# Side-chain requirements of a nanobody interface with HutX

A binder at this site on HutX, a cytosolic heme utilization carrier protein from Pasteurellaceae, faced a mixed chemical problem. Nonpolar side chains on helices and loops lay among acidic and basic ones, and covering the first kind risked stripping water from the second.

The target sequence was: MHTLKQQIADYIAQNPLSITLEMAEHFQQPEGNILCALPEEFVRIFSAERAVEIMTEISEWGTFTTIIEKEGSIFEIKDRFPTGMVGRGYYNLNMKDNEGTLHGHLKLSNLAQIAFVSLPFRGKESYNIAFIANNGQTIFKVYLGRDEQRQLFPHQVEKFKQFI

The starting nanobody (VHH) sequence was: QVQLQESGGGLVQAGGSLRLSCTTSGFTSGIWALSWFRQAPGEEREFVGAIGTKDGITYYADSVKGRFTISRDNAKNTFYLQMNSLKTEDTAVYYCAAIVLNRKDFTADLYWGQGTQVTVSS

Modelled complex:
Amino acid sequence: MHTLKQQIADYIAQNPLSITLEMAEHFQQPEGNILCALPEEFVRIFSAERAVEIMTEISEWGTFTTIIEKEGSIFEIKDRFPTGMVGRGYYNLNMKDNEGTLHGHLKLSNLAQIAFVSLPFRGKESYNIAFIANNGQTIFKVYLGRDEQRQLFPHQVEKFKQFI
Amino acid sequence: QVQLQESGGGLVQAGGSLRLSCTTSGFTSGIWALSWFRQAPGEEREFVGAIGTKDGITYYADSVKGRFTISRDNAKNTFYLQMNSLKTEDTAVYYCAAIVLNRKDFTADLYWGQGTQVTVSS
């Protein structure tokens, strides 16, 4: 009998081009459960208590691709991660400045964990920060951005790797 | 810089054997897993087999299980694909691919070799 972590390691070895949404479907698990069970080399897990710190930090890193998946539908926002303000149990995105394209309210009590994920995306070097709900679903992911030549921004990669 | 180089391809009769090598170089970090893939003309790239470097566990596609064996020689930084009982359906360009991880800086990337042709004649 293999743990989910071992099953995922086996799957990655056999499917190096796979992505975590495909693993979630394959294993019949919420994507957040897949993320938390990645081999240690692929993931760093942080407490939801650090959510406001993390969101404040990344709002200064420049352009990301933010991914929201719901029931198989995928929404992409290519813009800076907005600033926000805590109020009434939410992190209220872009509330004050009316900046960018992403507005909304993130319910802080629903966050369980935040994952910094180092995993190739379709065979290309890729990094993301995933916000995982109490039920194991991914609420959204913030992928490090790319320039017009599809290269990762070196400044973002450095900040991602240095975050502790 | 990670480099992968396949060798050992060629022409072989059905029922024969061939051994492919994947020589690895240029690492400042370790290979987490090494995989073999193949691609026939007009086809998508197909998984053949893999070895996890930490535990030595091997994996094989159903189409090659029992005929192909993956091994490694750490002293030579080389991984092997031993192909026995070859069939004409095994004709393809064979590639090795490595997942390279560096825990110190949290880098994860996938590298591919250039490929080596295997042709199995009837």
């Amino acid at each position: 009998m293999h743990t989910l972590k071992q099953q995922i390691a086996d799957y990655i070895a056999q499917n190096p081009l796979s992505i975590t949404l495909e693993m979630a479907e394959h294993f019949q698990q919420p994507e957040g459960n897949i993320l938390c069970a990645l081999p240690e080399e692929f993931v760093r897990i942080f407490s939801a208590e650090r959510a406001v710190e993390i969101m404040t930090e990344i709002s200064e890193w420049g352009t990301f691709t933010t991914i929201i998946e719901k029931e198989g539908s995928i929404f992409e926002i290519k813009d800076r991660f907005p600033t926000g303000m805590v109020g009434r149990g939410y992190y209220n995105l872009n509330m004050k400045d009316n900046e960018g394209t992403l507005h909304g309210h993130l319910k802080l009590s629903n966050l369980a964990q935040i994952a910094f994920v180092s995993l190739p995306f379709r065979g290309k070097e890729s990094y993301n920060i995933a916000f995982i709900a109490n039920n194991g679903q991914t609420i959204f992911k913030v992928y490090l951005g790319r320039d017009e030549q599809r290269q990762l921004f070196p400044h973002q990669v450095e900040k991602f790797k240095q975050f502790i | 810089q990670v480099q992968l180089q396949e060798s050992g391809g060629g022409l072989v009769q059905a029922g024969g054997s061939l051994r492919l090598s994947c020589t690895t170089s240029g690492f400042t970090s370790g290979i987490w897993a090494l995989s073999w893939f193949r691609q026939a003309p007009g086809e998508e790239r197909e998984f053949v087999g893999a070895i996890g470097t930490k535990d030595g566990i091997t994996y094989y596609a159903d189409s090659v299980k029992g005929r192909f064996t993956i091994s490694r020689d750490n002293a030579k930084n080389t991984f092997y694909l031993q192909m026995n009982s070859l069939k004409t359906e095994d004709t393809a360009v064979y590639y090795c691919a490595a997942i390279v991880l560096n825990r110190k800086d949290f880098t994860a990337d996938l590298y591919w070799g250039q490929g080596t042709q295997v042709t199995v004649s009837s």

All structures were computed, and each outcome describes a predicted shift in binding rather than an experimental measurement. At each step a mutation was made in the parent sequence, meaning the best design up to that point, and compared with it. Residues are numbered sequentially along each chain, not by an antibody scheme.

## CDR3 beside target Lys161

The first step, D105E, gave a design that was superior by the score. Binder Asp105 in CDR3 had only grazed Lys161, on a target helix, whereas Glu105 packed against it and formed a salt bridge. The extra methylene probably brought the same negative charge within reach of the lysine.

Nearby, binder Thr107 exchanged its hydrogen bond to target Lys161 for packing against Lys161 and Tyr127. Binder Ala108 gained contact with target Phe42, while binder Ile99 lost target Ile12. Glu105 was carried forward.

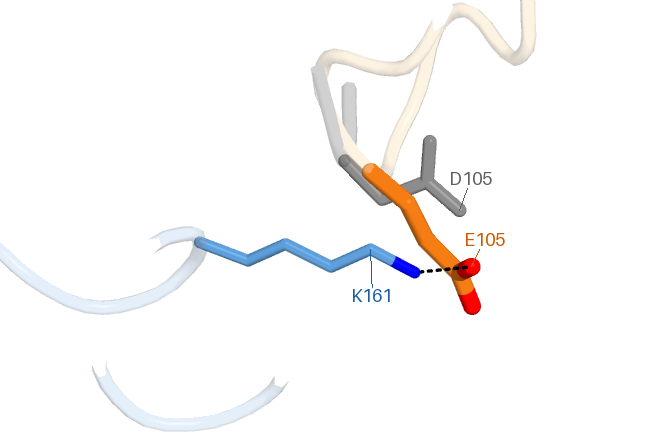
D105E is shown beside target Lys161, with the old side chain in gray, the new one in orange and the target in blue. Throughout, dashed lines are the polar contacts of just the one model drawn; the text follows the consensus of the predictions, so the two can differ.

## CDR1 and CDR2 along the helix bearing target Ala13

G52K, in CDR2, was superior to the parent sequence by the score. Glycine had made no stable contact with the target, but Lys52 formed a salt bridge with target Asp10 and lay against Ala13. Lysine plausibly suited this spot because its hydrocarbon stem could cover the alanine while its charged tip met the aspartate. Binder Trp32 lost its contact with target Glu41. The mutation was kept.

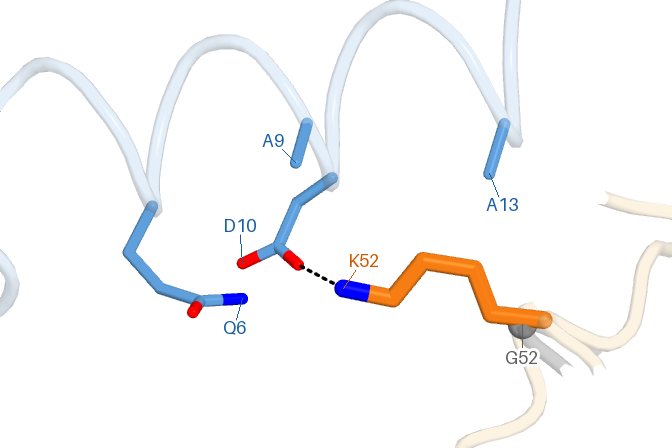
G52K is shown with target Gln6, Ala9, Asp10 and Ala13.

The CDR1 mutation W32Y proved inferior by the score. Binder Trp32 had covered target Ala9, Ile12, Ala13 and Phe42. Tyrosine kept Ile12 and Phe42 and made a hydrogen bond to the Ala9 backbone, but no longer packed against either alanine. Although binder Ile99 regained target Ile12, the broad indole apparently served this nonpolar patch better than a smaller ring with a hydroxyl. Trp32 was retained.

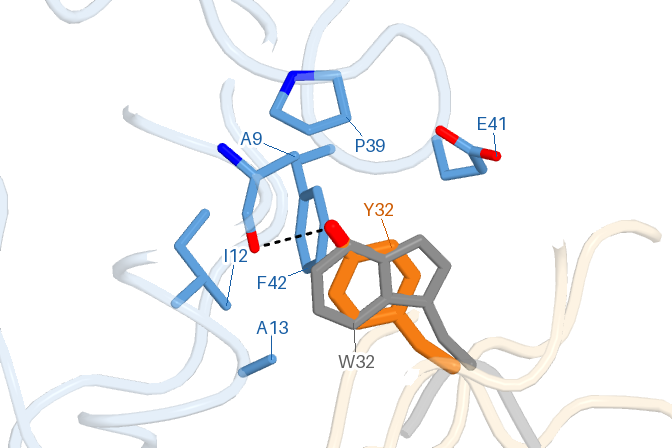
W32Y is shown among target Ala9, Ile12, Ala13, Pro39, Glu41 and Phe42.

With A50R, in CDR2, the design was far inferior by the score. Binder Ala50 had made only marginal contact with target Ala13. The variant could not be placed reliably on the target, so no contacts could be assigned to the arginine. One possible explanation was that a long, charged side chain had no room so close to the helix. Ala50 stayed.

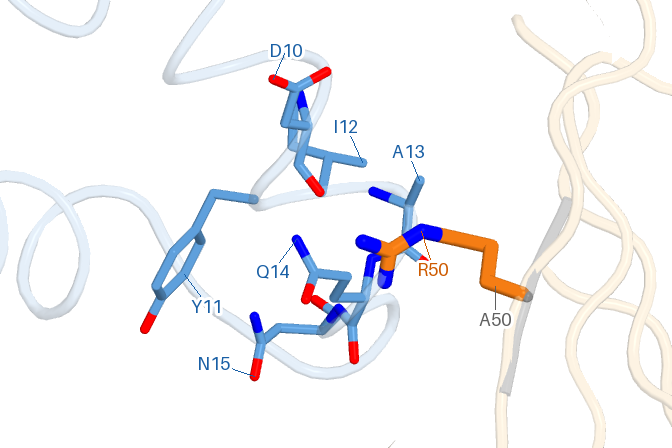
The A50R variant is laid onto the earlier design's pose, beside target residues Asp10 through Asn15.

## CDR3 against target Glu40 to Arg44

L101T produced a design far superior by the score. Binder Leu101 had rested against target Glu41 and Phe42, and Thr101 touched the same residues. The differences lay around it: binder Trp32 gained contact with target Pro39 and Glu41, and binder Ile99 with target Ile12. The smaller side chain may have let these neighbors settle more closely, and its polarity may have been easier to accommodate beside a glutamate. Thr101 entered the parent sequence.

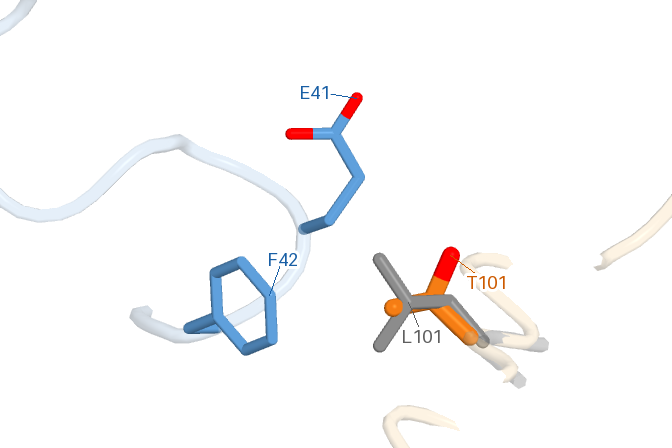
L101T is shown against target Glu41 and Phe42.

At the same position, T101R was far inferior by the score. Arginine kept the contact with target Glu41, without forming a salt bridge, and lost Phe42. Binder Arg103 also stopped packing against target Glu40, although binder Ser35 gained a hydrogen bond to the backbone of target Ala13. Together with the leucine result, this suggested that compactness mattered more at position 101 than a charge opposite to that of the nearby acids. Threonine was kept.

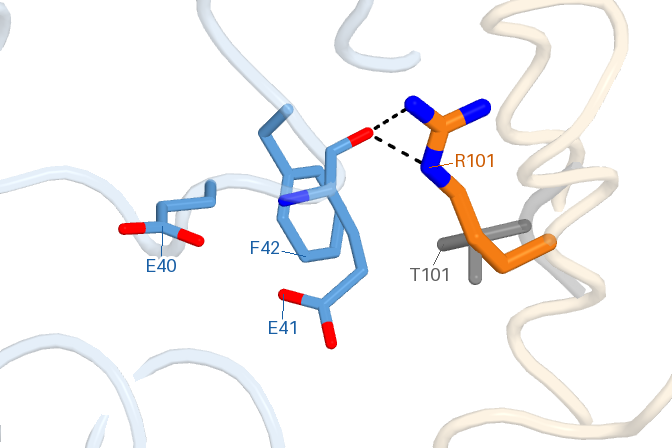
T101R is shown with target Glu40, Glu41 and Phe42.

R103T left the score essentially unchanged. Binder Arg103 had lain against target Glu40 and Glu41 and formed a salt bridge with Glu40, whereas threonine touched only Glu41. Binder Phe106 gained contact with target Val117, and binder Glu105 lost its packing against target Lys161. The Glu40 salt bridge thus seemed dispensable, perhaps because its attraction barely repaid the cost of taking both charges from water. The mutation was not adopted.

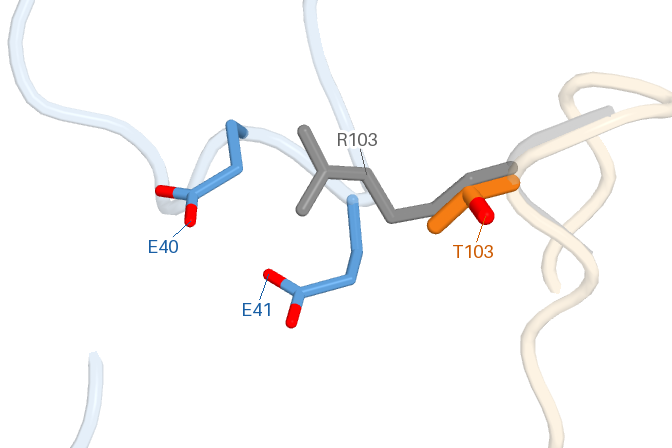
R103T is shown beside target Glu40 and Glu41.

By the score, F106I was inferior to the parent sequence. Binder Phe106 had packed against Arg44 on a target strand and made a backbone hydrogen bond to target Ser118. Isoleucine preserved both interactions and also reached target Phe42 and Val43, while binder Arg103 gained a salt bridge with target Glu41. These added contacts did not explain the decline. A flat aromatic ring may have suited the arginine better than a branched aliphatic group did, and Phe106 remained.

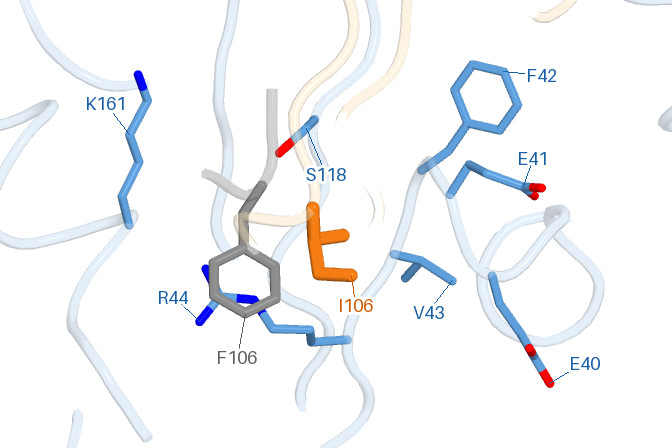
F106I is shown with target Glu40 through Arg44, Ser118 and Lys161.

## Around target Gln14 and Pro16

The CDR2 mutation Y59L was comparable to the parent sequence by the score. Binder Tyr59 had made a hydrogen bond to target Asp10 and packed against Asp10, Ala13 and Gln14. Leucine kept only the packing against Asp10 and Gln14.

Elsewhere, binder Ser35 gained a hydrogen bond to the target Ala13 backbone, and binder Lys54 a salt bridge with target Glu40. Binder Ala33 and Lys52 lost target Ala13, and binder Leu110 lost target Leu17. These gains and losses may have offset one another. Tyr59 was left in place.

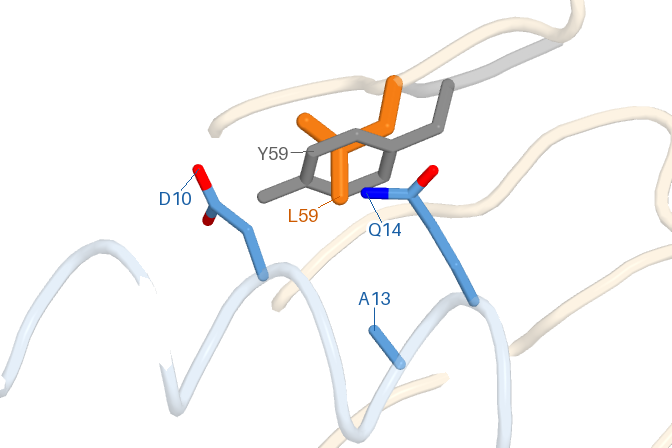
Y59L is shown with target Asp10, Ala13 and Gln14.

L110F, in CDR3, was neither superior nor inferior by the score. Binder Leu110 had contacted the target loop residues Pro16, Leu17 and Gly123, and phenylalanine extended this coverage to Pro120. However, packing was lost between binder Ile99 and target Ile12, and between binder Arg103 and target Glu40. The loops appeared to accept either hydrophobic residue, and the parent sequence kept leucine.

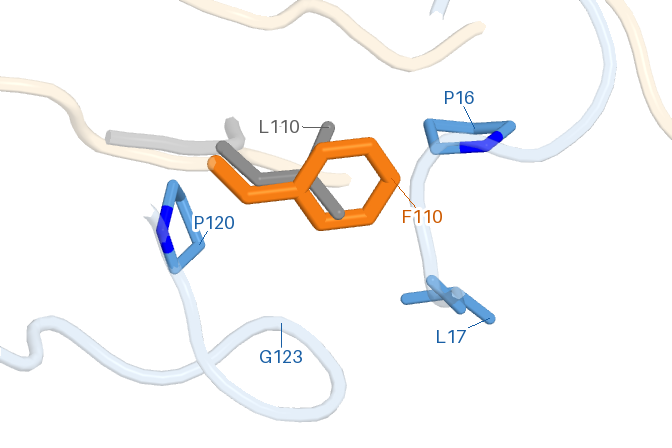
L110F is shown among target Pro16, Leu17, Pro120 and Gly123.

The score also held about level with S35I, in CDR1. Binder Ser35 had only brushed target Ala13 and Pro16, while isoleucine packed against Pro16. In exchange, binder Ala33 lost target Ala13, and binder Leu110 and Trp112 lost target Leu17. Nonpolar contact seemed to have been redistributed without net benefit, and the mutation was not carried forward.

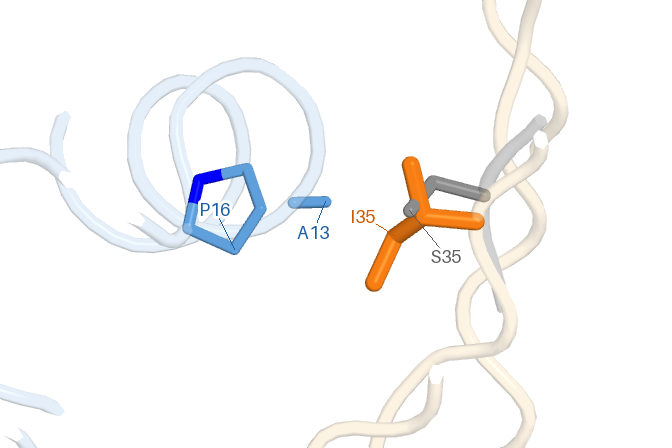
S35I is shown beside target Ala13 and Pro16.

## Charged and polar parts of the target surface

F106E made the design far inferior by the score. Like phenylalanine, binder Glu106 packed against target Arg44 and kept the backbone hydrogen bond to target Ser118, and it added a salt bridge with Arg44. The contacts alone did not account for so large a decline. Partly burying a carboxylate next to binder Glu105 may have cost more than the ion pair returned. As with isoleucine, the result was consistent with a preference for an aromatic ring, and Phe106 was retained.

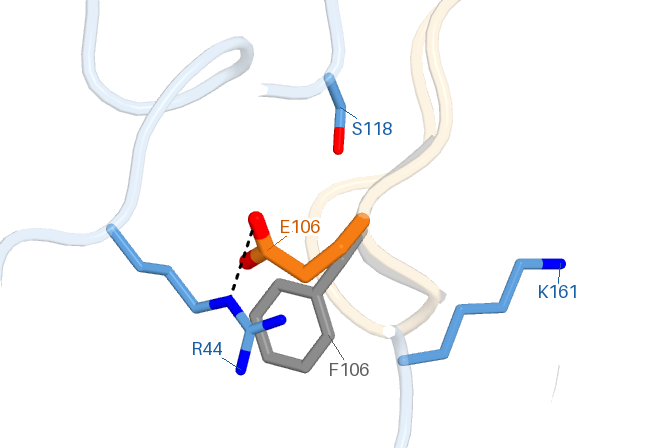
F106E is shown with target Arg44, Ser118 and Lys161.

In CDR2, Y59N was roughly equivalent to the parent sequence by the score. Asparagine touched only target Asp10, giving up tyrosine's hydrogen bond to it and the packing against Ala13 and Gln14. Target Ala13 also lost contact with binder Trp32, Ala33 and Lys52, but gained binder Ala50 and a hydrogen bond from binder Ser35 to its backbone. Since leucine had been tolerated too, position 59 did not appear to require tyrosine's ring or hydroxyl. The parent sequence was unchanged.

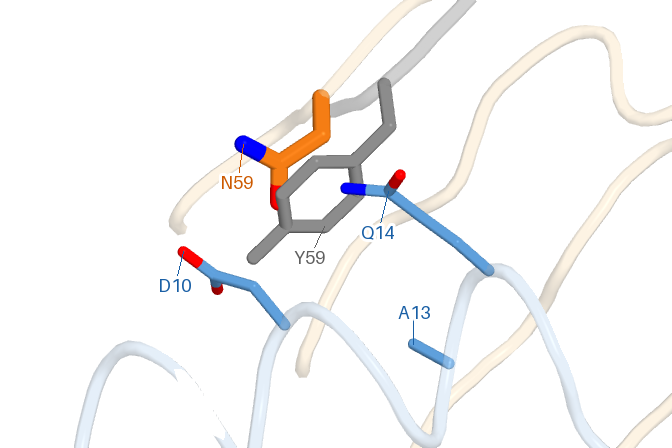
Y59N is shown beside target Asp10, Ala13 and Gln14.

D109E, in CDR3, made no appreciable difference to the score. Binder Asp109 had sat near the like charge of target Glu125. Glutamate added packing against Glu125 but kept the negative charges close together, and binder Arg103 lost its packing against target Glu40. Because the charge was conserved, this step did not test whether relieving the possible repulsion would help. Asp109 stayed.

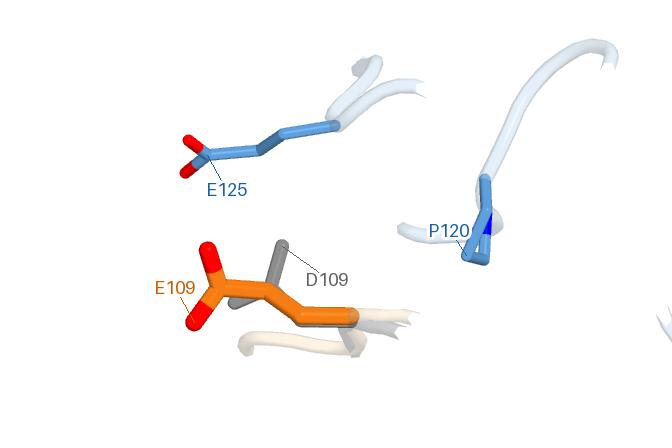
D109E is shown with target Pro120 and Glu125.

The CDR3 mutation R103K scored on a par with the parent sequence. Lysine preserved arginine's packing and salt bridge with target Glu40 but not its contact with Glu41, and binder Phe106 picked up target Val117. With arginine, lysine and threonine all faring alike, position 103 appeared permissive. Arginine was kept.

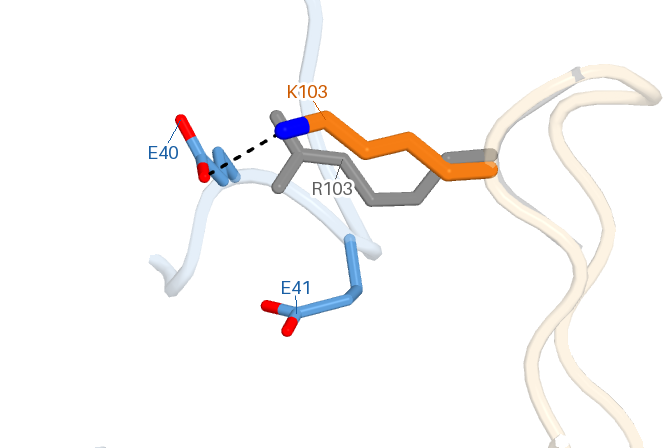
R103K is shown next to target Glu40 and Glu41.

## The target surface from Ala9 to Pro16

S35W, in CDR1, was inferior by the score. Where serine had scarcely reached target Ala13 and Pro16, tryptophan packed against both and made a hydrogen bond to the Ala13 backbone. At the same time, binder Trp32 and Ala33 lost target Ala13, and binder Ile99 lost target Ile12. The indole probably made its own contacts by crowding out those of its neighbors, exceeding the room that had sufficed for isoleucine. Ser35 was retained.

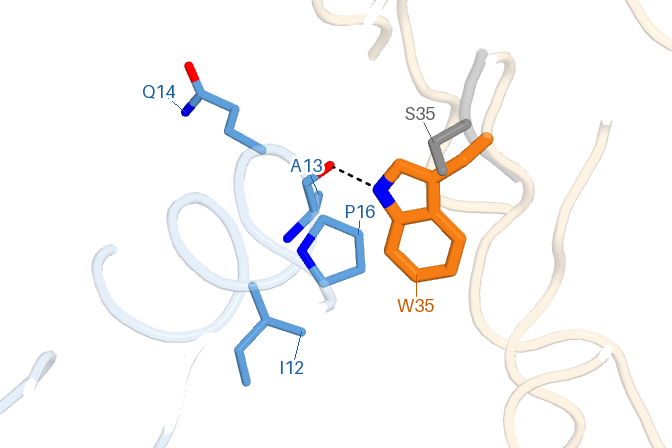
S35W is shown with target Ile12, Ala13, Gln14 and Pro16.

The CDR2 mutation K52L yielded a variant inferior by the score. Leucine still touched target Ala13 but lacked lysine's contact with Ala9 and its salt bridge with Asp10. Binder Trp32, Ile99 and Glu105 lost packing against target Ala13, Ile12 and Lys161, respectively. New contacts from binder Ser35 and Ala50 to target Ala13, and from binder Phe106 to target Val117, evidently did not compensate. Lysine's advantage over both glycine and leucine suggested that reaching Asp10 with a positive charge mattered, and Lys52 was kept.

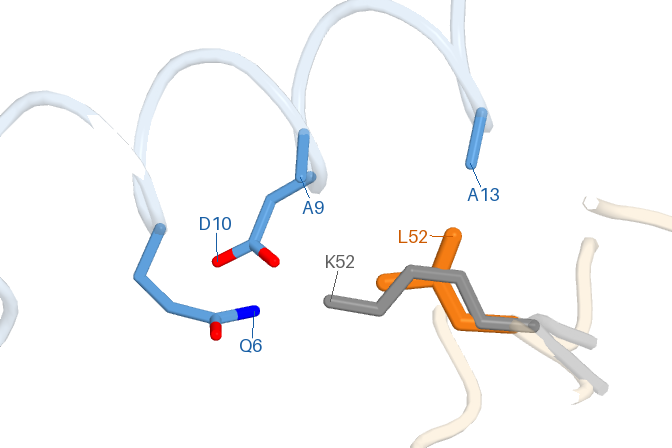
K52L is shown with target Gln6, Ala9, Asp10 and Ala13.

## The interface as a whole

The best design carried D105E, G52K and L101T. It was far superior to the starting nanobody by the score, and its interface was predicted with confidence.

Its sequence was: QVQLQESGGGLVQAGGSLRLSCTTSGFTSGIWALSWFRQAPGEEREFVGAIKTKDGITYYADSVKGRFTISRDNAKNTFYLQMNSLKTEDTAVYYCAAIVTNRKEFTADLYWGQGTQVTVSS

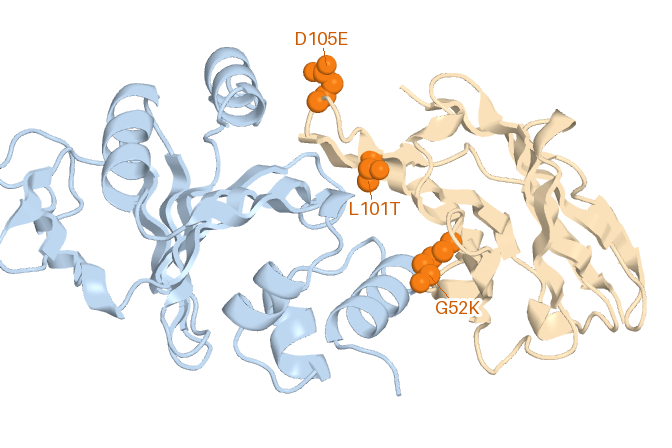
The whole final complex is shown with the target in pale blue, the binder in pale orange and the side chains that differ from the start as orange spheres.

The predictions favored a closely fitted nonpolar center flanked by well-placed charges. On the binder, that meant a broad tryptophan at position 32 over target Ala9, Ile12, Ala13 and Phe42, a compact threonine at 101 against target Glu41 and Phe42, and an aromatic phenylalanine at 106 against target Arg44. The preferred charges were a lysine at 52 for target Asp10 and a glutamate at 105, long enough to reach target Lys161.

Binder Ile99 and the framework residues Phe37, Phe47 and Trp112 added packing but were not varied. Binder positions 59, 103, 109 and 110 tolerated the alternatives tried, as did position 35 with isoleucine.

The predictions disfavored arginine at binder positions 50 and 101, tryptophan at 35, tyrosine at 32, leucine at 52, and isoleucine or glutamate at 106. An added contact or salt bridge did not by itself improve predicted binding, particularly when it came at the expense of an aromatic ring or of the packing around it.